The target is a carboxypeptidase regulatory-like domain-containing protein from Archangiaceae. The site is a face of beta strands and adjoining loops, rich in threonine and serine, with a few hydrophobic and basic side chains among them.

Target sequence: MHRARAMWMVLGLAHLAACDGGLRVPNPERDPCTEELVTLRVEVVDAQGGLVSGAIVTATNTDTGHSVTSTTSERGVTTAVNEDIGPGRVRLTALGGTRPSDSAEVVWTCDECHCTPEPSSVQLHLRP

The starting design is a 93-residue minibinder: QPGTIDGKPVYVVVARITNDDGQSALVDAFFVEEDGEMKLIYFFVLSDEIPPDVDLSDYDIEIKEAYSMYNNEREPIDEATRAKLLAALAAQQ

Predicted starting complex, target first:
């Protein structure tokens, strides 16, 4: 009649075996890659330098044609462009309403762990 | 709402253009649909070698990506909409 007792003993044996099994702590030096995606910070400003929320930002990898589109936050920023856009030259533009921005180019280069952008932050200026 | 123009979706197209000499580049184009027709609102040639005022009638056009943006969400498009976008892009001069 003690079904809970039997289940606890089975679970307890599994816990004891896991504790006694010599669990290995991951060695950070053997696995240095973080899982967080590297992002590009994109800011959109108007002709007076005011931050523009709701601007449509598009990033296009000029080698593959892969694109990412997102809108700027209330702070005039998006981080939706990240290393998944792939290595290579990435061109960025924005639309604030019907006003286009200038363009910017960012180069993503990769190592064994991550692709990183140069520069890591860009500011796009809407035309007056 | 953010990510729209007058509450309408924005269609994003990335295409490869290629001339008879084998020169090619990517282009970015944005459209909105007005009265059943695709209206170009943005066009940019992603190349230093091809002028931005290029006449697309001289080029073969291959769409690489096409999708719509509505309320900051990317949505796939059907084949009929894709064909309208290609036709609208090809008609640009």
């Amino acid at each position: 009649m003690h079904r809970a007792r039997a289940m606890w003993m089975v679970l307890g044996l599994a816990h004891l075996a896991a504790c006694d099994g010599g669990l290995r702590v991951p060695n950070p030096e053997r696995d240095p890659c973080t899982e967080e995606l590297v992002t590009l910070r994109v800011e959109v400003v108007d002709a007076q330098g005011g931050l523009v929320s709701g601007a449509i930002v598009t990033a296009t990898n000029t080698d593959t044609g892969h694109s990412v589109t997102s809108t700027t936050s209330e702070r005039g920023v998006t981080t939706a462009v990240n290393e998944d856009i792939g290595p290579g030259r990435v061109r960025l533009t924005a639309l604030g309403g019907t006003r286009p921005s200038d363009s910017a180019e960012v180069v993503w280069t990769c190592d064994e762990c991550h692709c990183t952008p140069e520069p890591s932050s860009v500011q796009l200026h809407l035309r007056p | 709402q953010p990510g729209t123009i007058d509450g309408k979706p924005v269609y994003v197209v990335v295409a490869r253009i290629t001339n008879d000499d084998g020169q090619s580049a990517l282009v970015d184009a944005f459209f909105v649909e007005e009265d059943g027709e695709m209206k170009l609102i943005y066009f940019f040639v992603l190349s230093d070698e091809i002028p931005p005022d290029v006449d697309l009638s001289d080029y073969d056009i291959e769409i690489k990506e096409a999708y719509s943006m509505y309320n900051n969400e990317r949505e796939p498009i059907d084949e009929a909409t894709r064909a309208k976008l290609l036709a609208a892009l090809a008609a640009q001069q």

All structures and binding outcomes here are computational predictions, with nothing measured. Each round mutates the parent, meaning the best design so far, and residues belong to the binder unless marked as the target's.

What happens on changing Val12 to Trp, at a first-strand position that grazes target Ser67 and Thr69? Predicted affinity is much lower. The variant cannot be placed reliably on the target, perhaps because the indole is too bulky for the space.

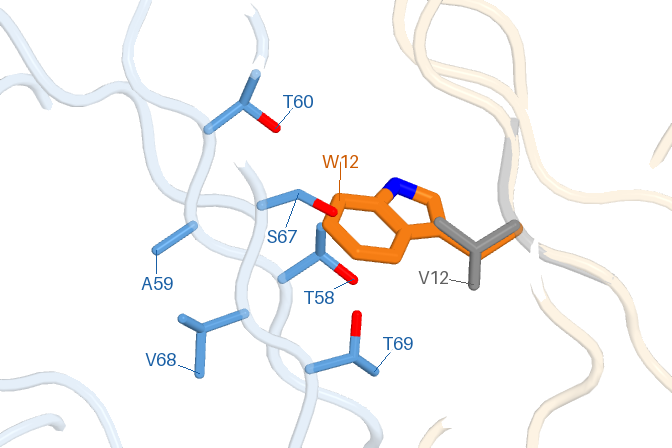
Val12 to Trp on the parent's pose near target Thr58, Ser67 and Thr69, with the old side chain gray, the new one orange and target residues blue. Each close-up shows one of several predicted models, with close polar atoms joined by dashes; the discussion ignores those that don't recur across predictions.

How about Met69 to Gln, where the fourth strand rests against target Thr69? This is expected to reduce affinity sharply. Glutamine still reaches that threonine, but its polar amide may suit the methyl group less well.

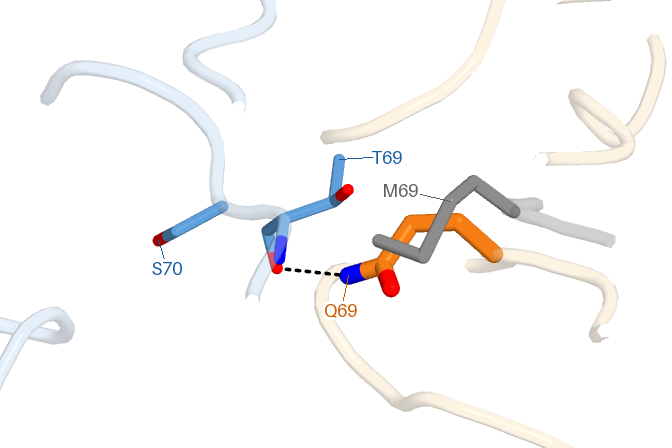
Met69 to Gln beside target Thr69 and Ser70.

What do Phe30 to Ser, Leu46 to Pro and Asp48 to Gln do together? Second-strand Phe30 covers target Thr58 and Leu95, loop residue Leu46 meets target Thr60 and Arg91, and Asp48 has no regular partner. Predicted binding is greatly reduced, and no convincing complex forms. Losing hydrophobic cover is a plausible cause.

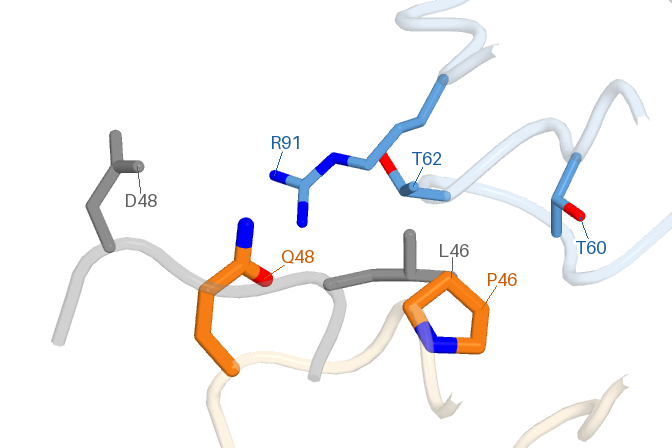
Leu46 to Pro and Asp48 to Gln near target Thr60, Thr62 and Arg91.

What about Val10 to Leu, Val12 to Tyr and Leu46 to Asn? Val10 sits against target Ile56, Val12 makes only glancing contact, and Leu46 meets target Thr60 and Arg91. The variant is a poorer predicted binder. Tyr12 hydrogen-bonds to target Thr60, while Asp28 and Tyr67 lose their hydrogen bonds to the target, suggesting that the new ring disturbs its neighbors.

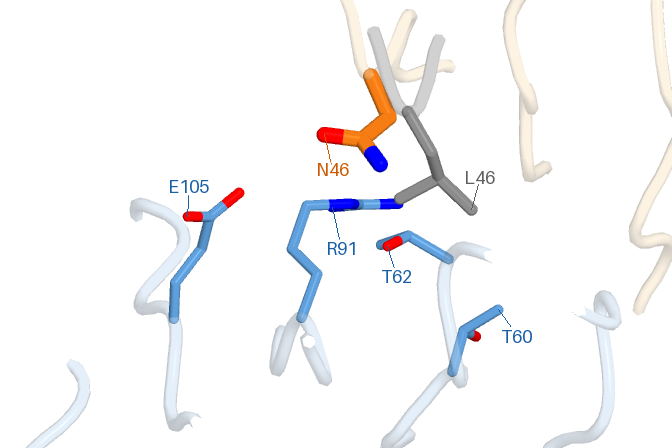
Leu46 to Asn with target Thr60, Thr62 and Arg91.

How do Gly3 to Met, Val12 to Thr and Phe30 to Ile fare? Of the old residues, only Phe30 makes firm contact, with target Thr58 and Leu95. Predicted binding is essentially unchanged, so the parent stays. Met3 lies across target Ile56, Thr69 and Thr71, and Thr12 hydrogen-bonds to target Thr69, possibly offsetting the looser fit of Ile30.

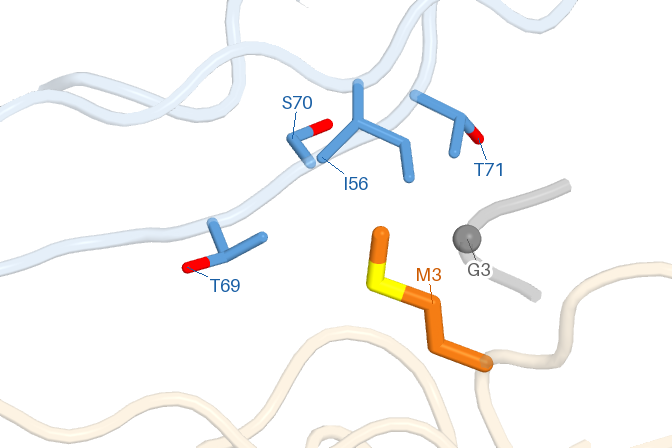
Gly3 to Met near target Ile56, Thr69 and Thr71, with the parent laid onto the new pose.

Does Met69 to Leu, again opposite target Thr69, make a difference? Predicted affinity is lower. The contact persists, though Glu65 loses its hydrogen bond to target His66. Methionine's flexible, nonpolar chain may fit better than either a branch or an amide.

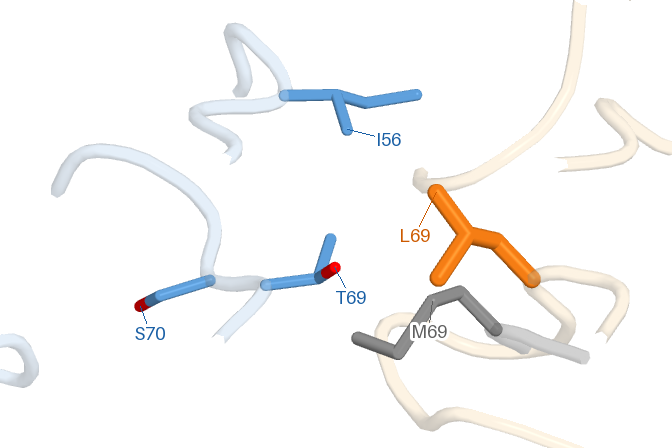
Met69 to Leu near target Ile56 and Thr69.

What follows from Ile5 to Arg, Arg16 to Asp and Phe30 to Asn? The first two old residues skim target Gly97 and Asp63, respectively, while Phe30 covers target Thr58 and Leu95. The result is a far poorer predicted binder with no dependable placement. As with serine, a polar residue at position 30 is a suspect, though it is not tested alone.

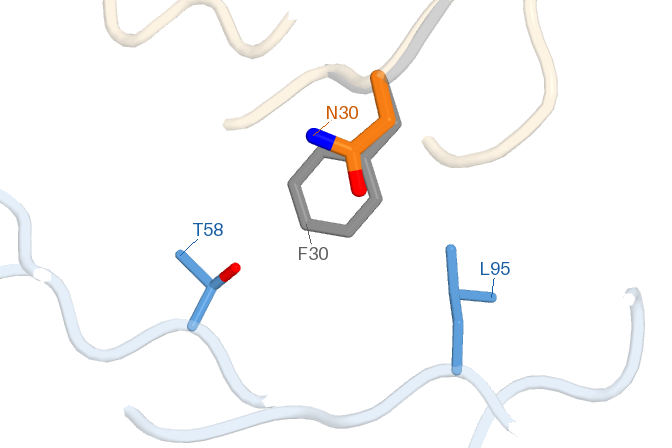
Phe30 to Asn on the parent's pose, beside target Thr58 and Leu95.

Does Val54 to Ala matter, in a loop with no lasting target contact? It is expected to enhance affinity, and this variant becomes the parent. Ala54 also stays clear of the target, but Ile41 now meets target Thr98, Tyr42 hydrogen-bonds to target Arg127, and Phe44 trades target Arg91 for target Leu95. The effect seems indirect, perhaps through a resettling of the third strand.

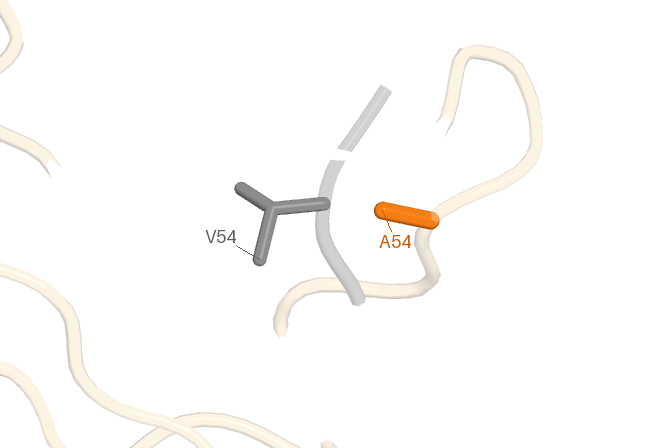
Val54 to Ala, with no target residue close enough to draw.

What comes of Ile41 to Val, Phe43 to Tyr and Tyr70 to Asp? Among these strand residues, only Ile41 steadily touches the target, at its Thr98. Predicted binding is greatly improved, and all three mutations join Ala54 in the parent. Val41 keeps the contact and the others add none, so the contacts leave this gain unexplained.

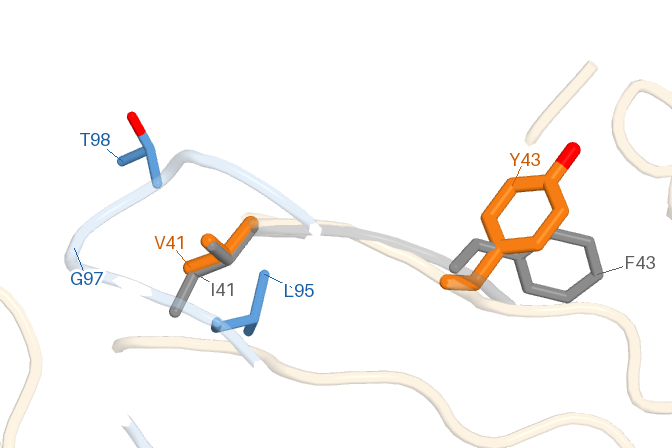
Ile41 to Val and Phe43 to Tyr, with target Leu95, Gly97 and Thr98.

What is the effect of Leu46 to Ala, when the leucine now spans target Thr60, Thr62 and Arg91? Predicted affinity is far lower. Alanine reaches only target Thr60, and the binder shifts. Leucine probably anchors this loop by covering threonine methyl groups and the arginine's hydrocarbon stem.

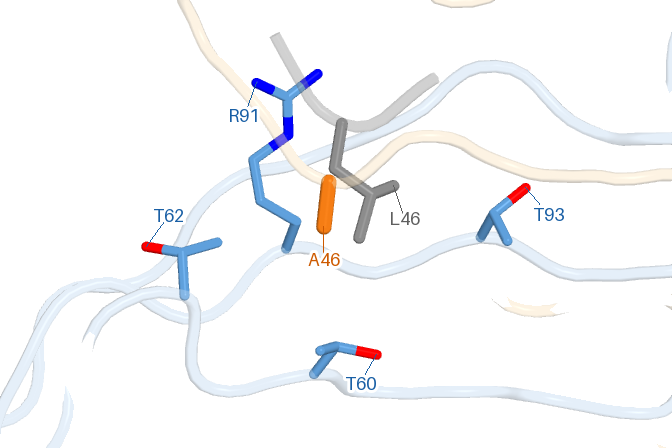
Leu46 to Ala facing target Thr60, Thr62 and Arg91.

How does the parent respond to Phe44 to Tyr, Asp48 to Glu and Glu65 to Thr? Phe44 lies over target Thr93, Leu95 and Pro100, Asp48 now forms a salt bridge with target Arg91, and Glu65 hydrogen-bonds to target His66 and Ser67. Predicted binding is strongly reduced. Tyr44 bonds to the backbone of target Ala94 and Ser101, but Glu48 and Thr65 disengage, which likely outweighs that gain.

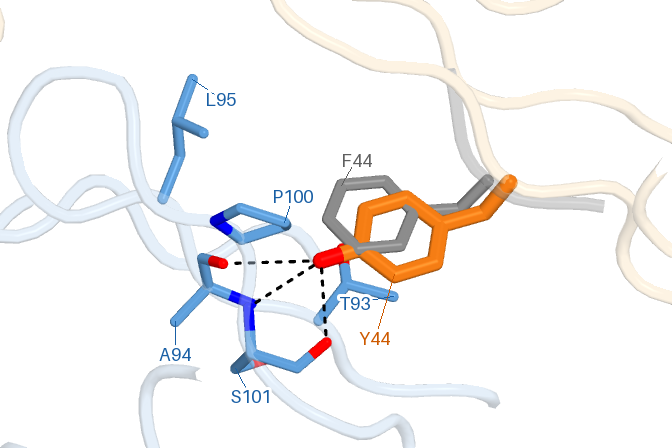
Phe44 to Tyr among target Thr93, Ala94, Pro100 and Ser101.

And if Glu65 to Thr comes with Asp28 to Tyr and Asp48 to Trp? Glu65 bonds to target His66 and Ser67, Asp28 to target Thr60, and Asp48 pairs with target Arg91. Predicted affinity is much lower, and the docking becomes uncertain. Replacing small polar partners with large rings may both break bonds and crowd the interface.

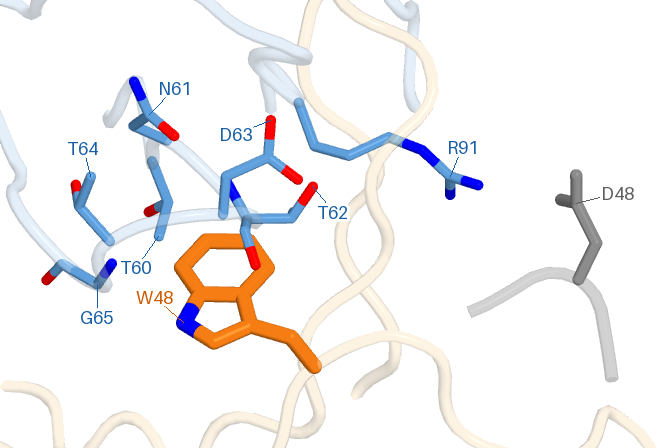
Asp48 to Trp on the parent's pose, near target Thr62 and Arg91.

Where do Asp28 to Thr, Phe30 to Val and Tyr67 to Phe lead? Asp28 bonds to target Thr60, Phe30 covers target Thr58 and Leu95, and Tyr67 bonds to target Ser67 and Thr69. This is a much poorer predicted binder, lacking a well-defined position. Hydrogen bonding and hydrophobic cover probably suffer together.

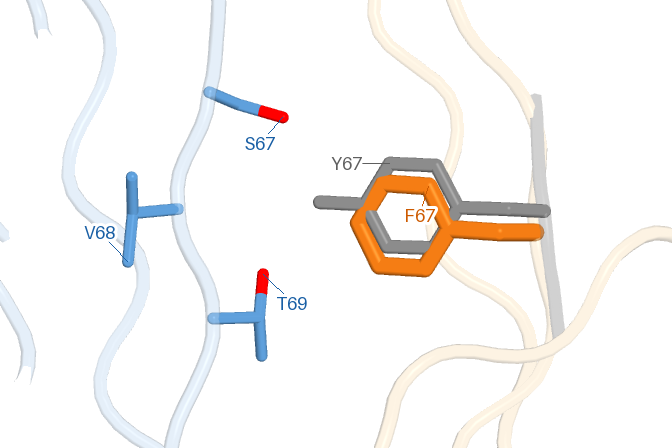
Tyr67 to Phe opposite target Ser67, Val68 and Thr69.

What about Leu46 to Val, Glu65 to Arg and Asn72 to Glu? Leu46 spans target Thr60, Thr62 and Arg91, Glu65 bonds to target His66 and Ser67, and loop residue Asn72 bonds to target Ser70 and Thr71. The set is expected to reduce affinity substantially. Val46 retains only target Thr62, Arg65 hardly engages and Glu72 loses contact, suggesting a weaker hold at several points.

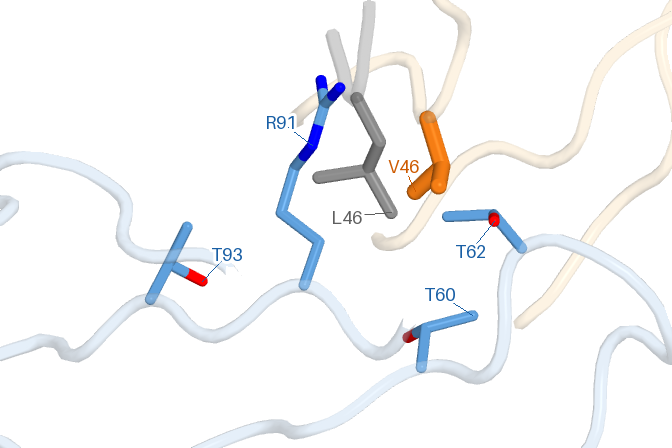
Leu46 to Val near target Thr60, Thr62 and Arg91.

How do Ile5 to Gln, Phe44 to Ile and Leu46 to Arg play out? Ile5 touches target Ile56 and Gly97, Phe44 covers the patch around target Leu95, and Leu46 leans on target Arg91 and nearby threonines. Predicted binding is sharply reduced. The binder moves, with Ile44 on target Thr58 and Arg46 bonding to the backbone of target Gly65. Repulsion between Arg46 and target Arg91 could contribute.

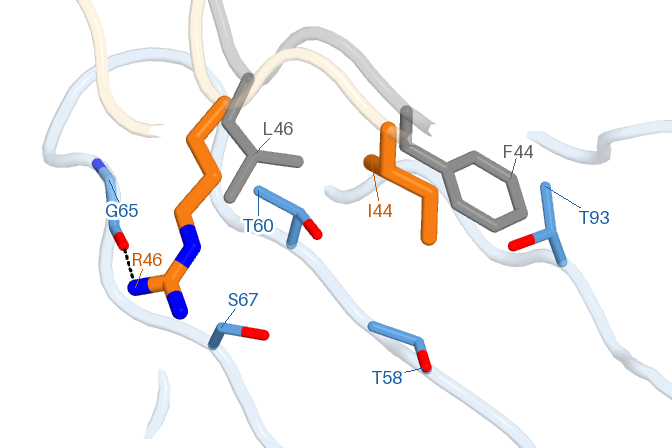
Leu46 to Arg and Phe44 to Ile near target Thr58, Thr60 and Gly65, with the parent laid onto the new pose.

What changes with Ile5 to Leu, Tyr67 to Phe and Asn72 to Asp? Ile5 touches target Ile56 and Gly97, while the other two hydrogen-bond along the target strand from Ser67 to Thr71. Predicted affinity is lower. Leu5 moves toward target Thr98, and Asp72 still bonds to target Ser70 and Thr71. Phe67 stays against target Thr69 without hydrogen bonds, making the missing hydroxyl a likely contributor.

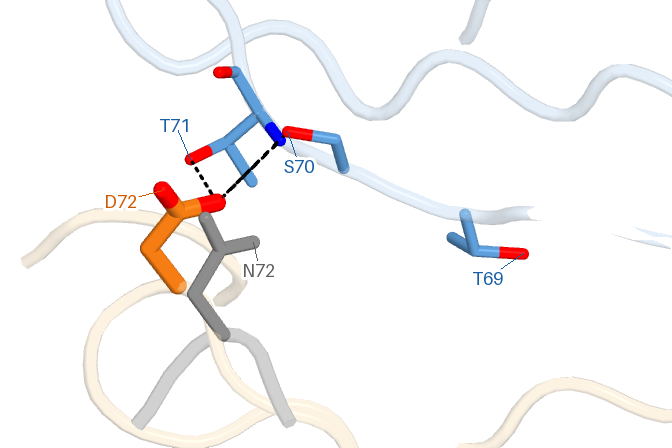
Asn72 to Asp beside target Ser70 and Thr71.

Does Val14 to Ala matter, where the first strand meets target Gly65? Predicted binding is greatly reduced, and no reliable arrangement emerges. Glycine has no side chain to offer, so valine's bulk may be needed to reach its backbone.

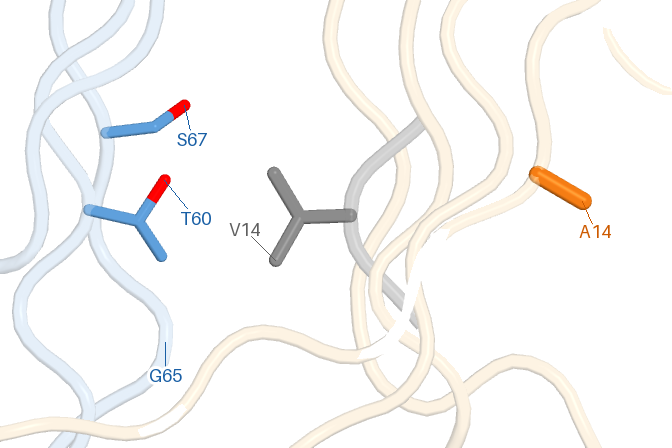
Val14 to Ala on the parent's pose, near target Thr60, Gly65 and Ser67.

What results from Pro2 to Ser, Val14 to Asn and Tyr67 to Ser? Pro2 brushes target Thr71, Val14 rests on target Gly65, and Tyr67 bonds to target Ser67 and Thr69. The variant is a poorer predicted binder. Neither new serine holds a contact and Asn14 only grazes target Ser67, which suggests a looser fit along that strand.

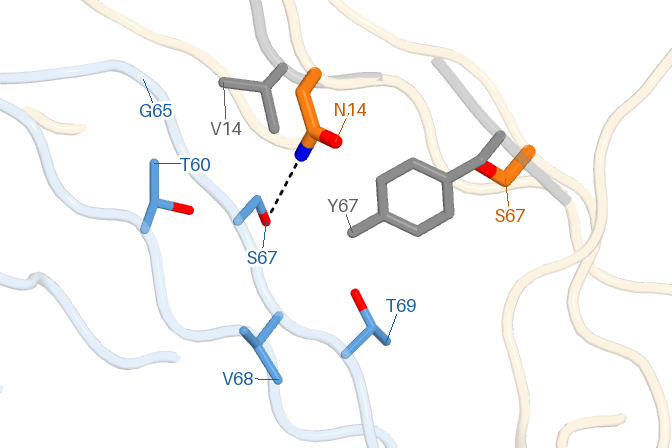
Tyr67 to Ser and Val14 to Asn opposite target Gly65, Ser67 and Thr69.

The best design overall carries Val54 to Ala, Ile41 to Val, Phe43 to Tyr and Tyr70 to Asp. It has a confidently modelled interface and much higher predicted affinity than the start.

Final sequence: QPGTIDGKPVYVVVARITNDDGQSALVDAFFVEEDGEMKLVYYFVLSDEIPPDADLSDYDIEIKEAYSMDNNEREPIDEATRAKLLAALAAQQ

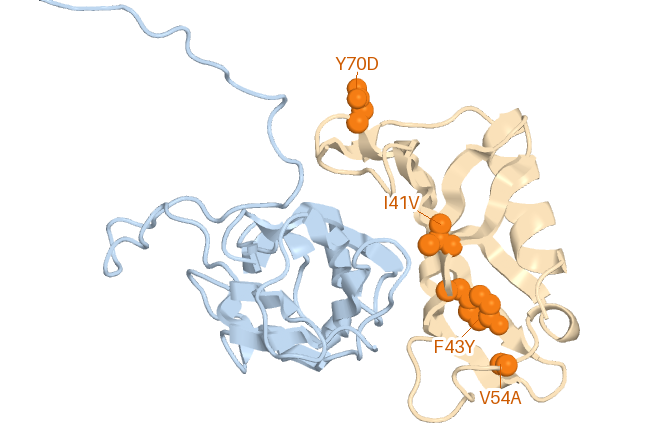
The final complex, with the target pale blue, the binder pale orange and side chains that differ from the start as orange spheres.

The predictions favor hydrophobic cover combined with well-placed polar groups. Single mutations make the clearest case for Val14 against target Gly65, Leu46 across target Thr60, Thr62 and Arg91, and Met69 on target Thr69. Combined mutations suggest keeping Phe30 and Phe44, which join Tyr42 around target Leu95. They also support hydrogen bonds from Asp28 to target Thr60 and from Glu65, Tyr67 and Asn72 to the target strand running from His66 to Thr71, plus the salt bridge between Asp48 and target Arg91.

The predicted gains come from leaving those residues intact and mutating mostly outside the contact surface. What to avoid is shrinking Val14 or Leu46, putting Gln or Leu at position 69, forcing tryptophan into position 12 and, less certainly, making position 30 polar or removing the hydrogen-bonding groups of Glu65 and Tyr67.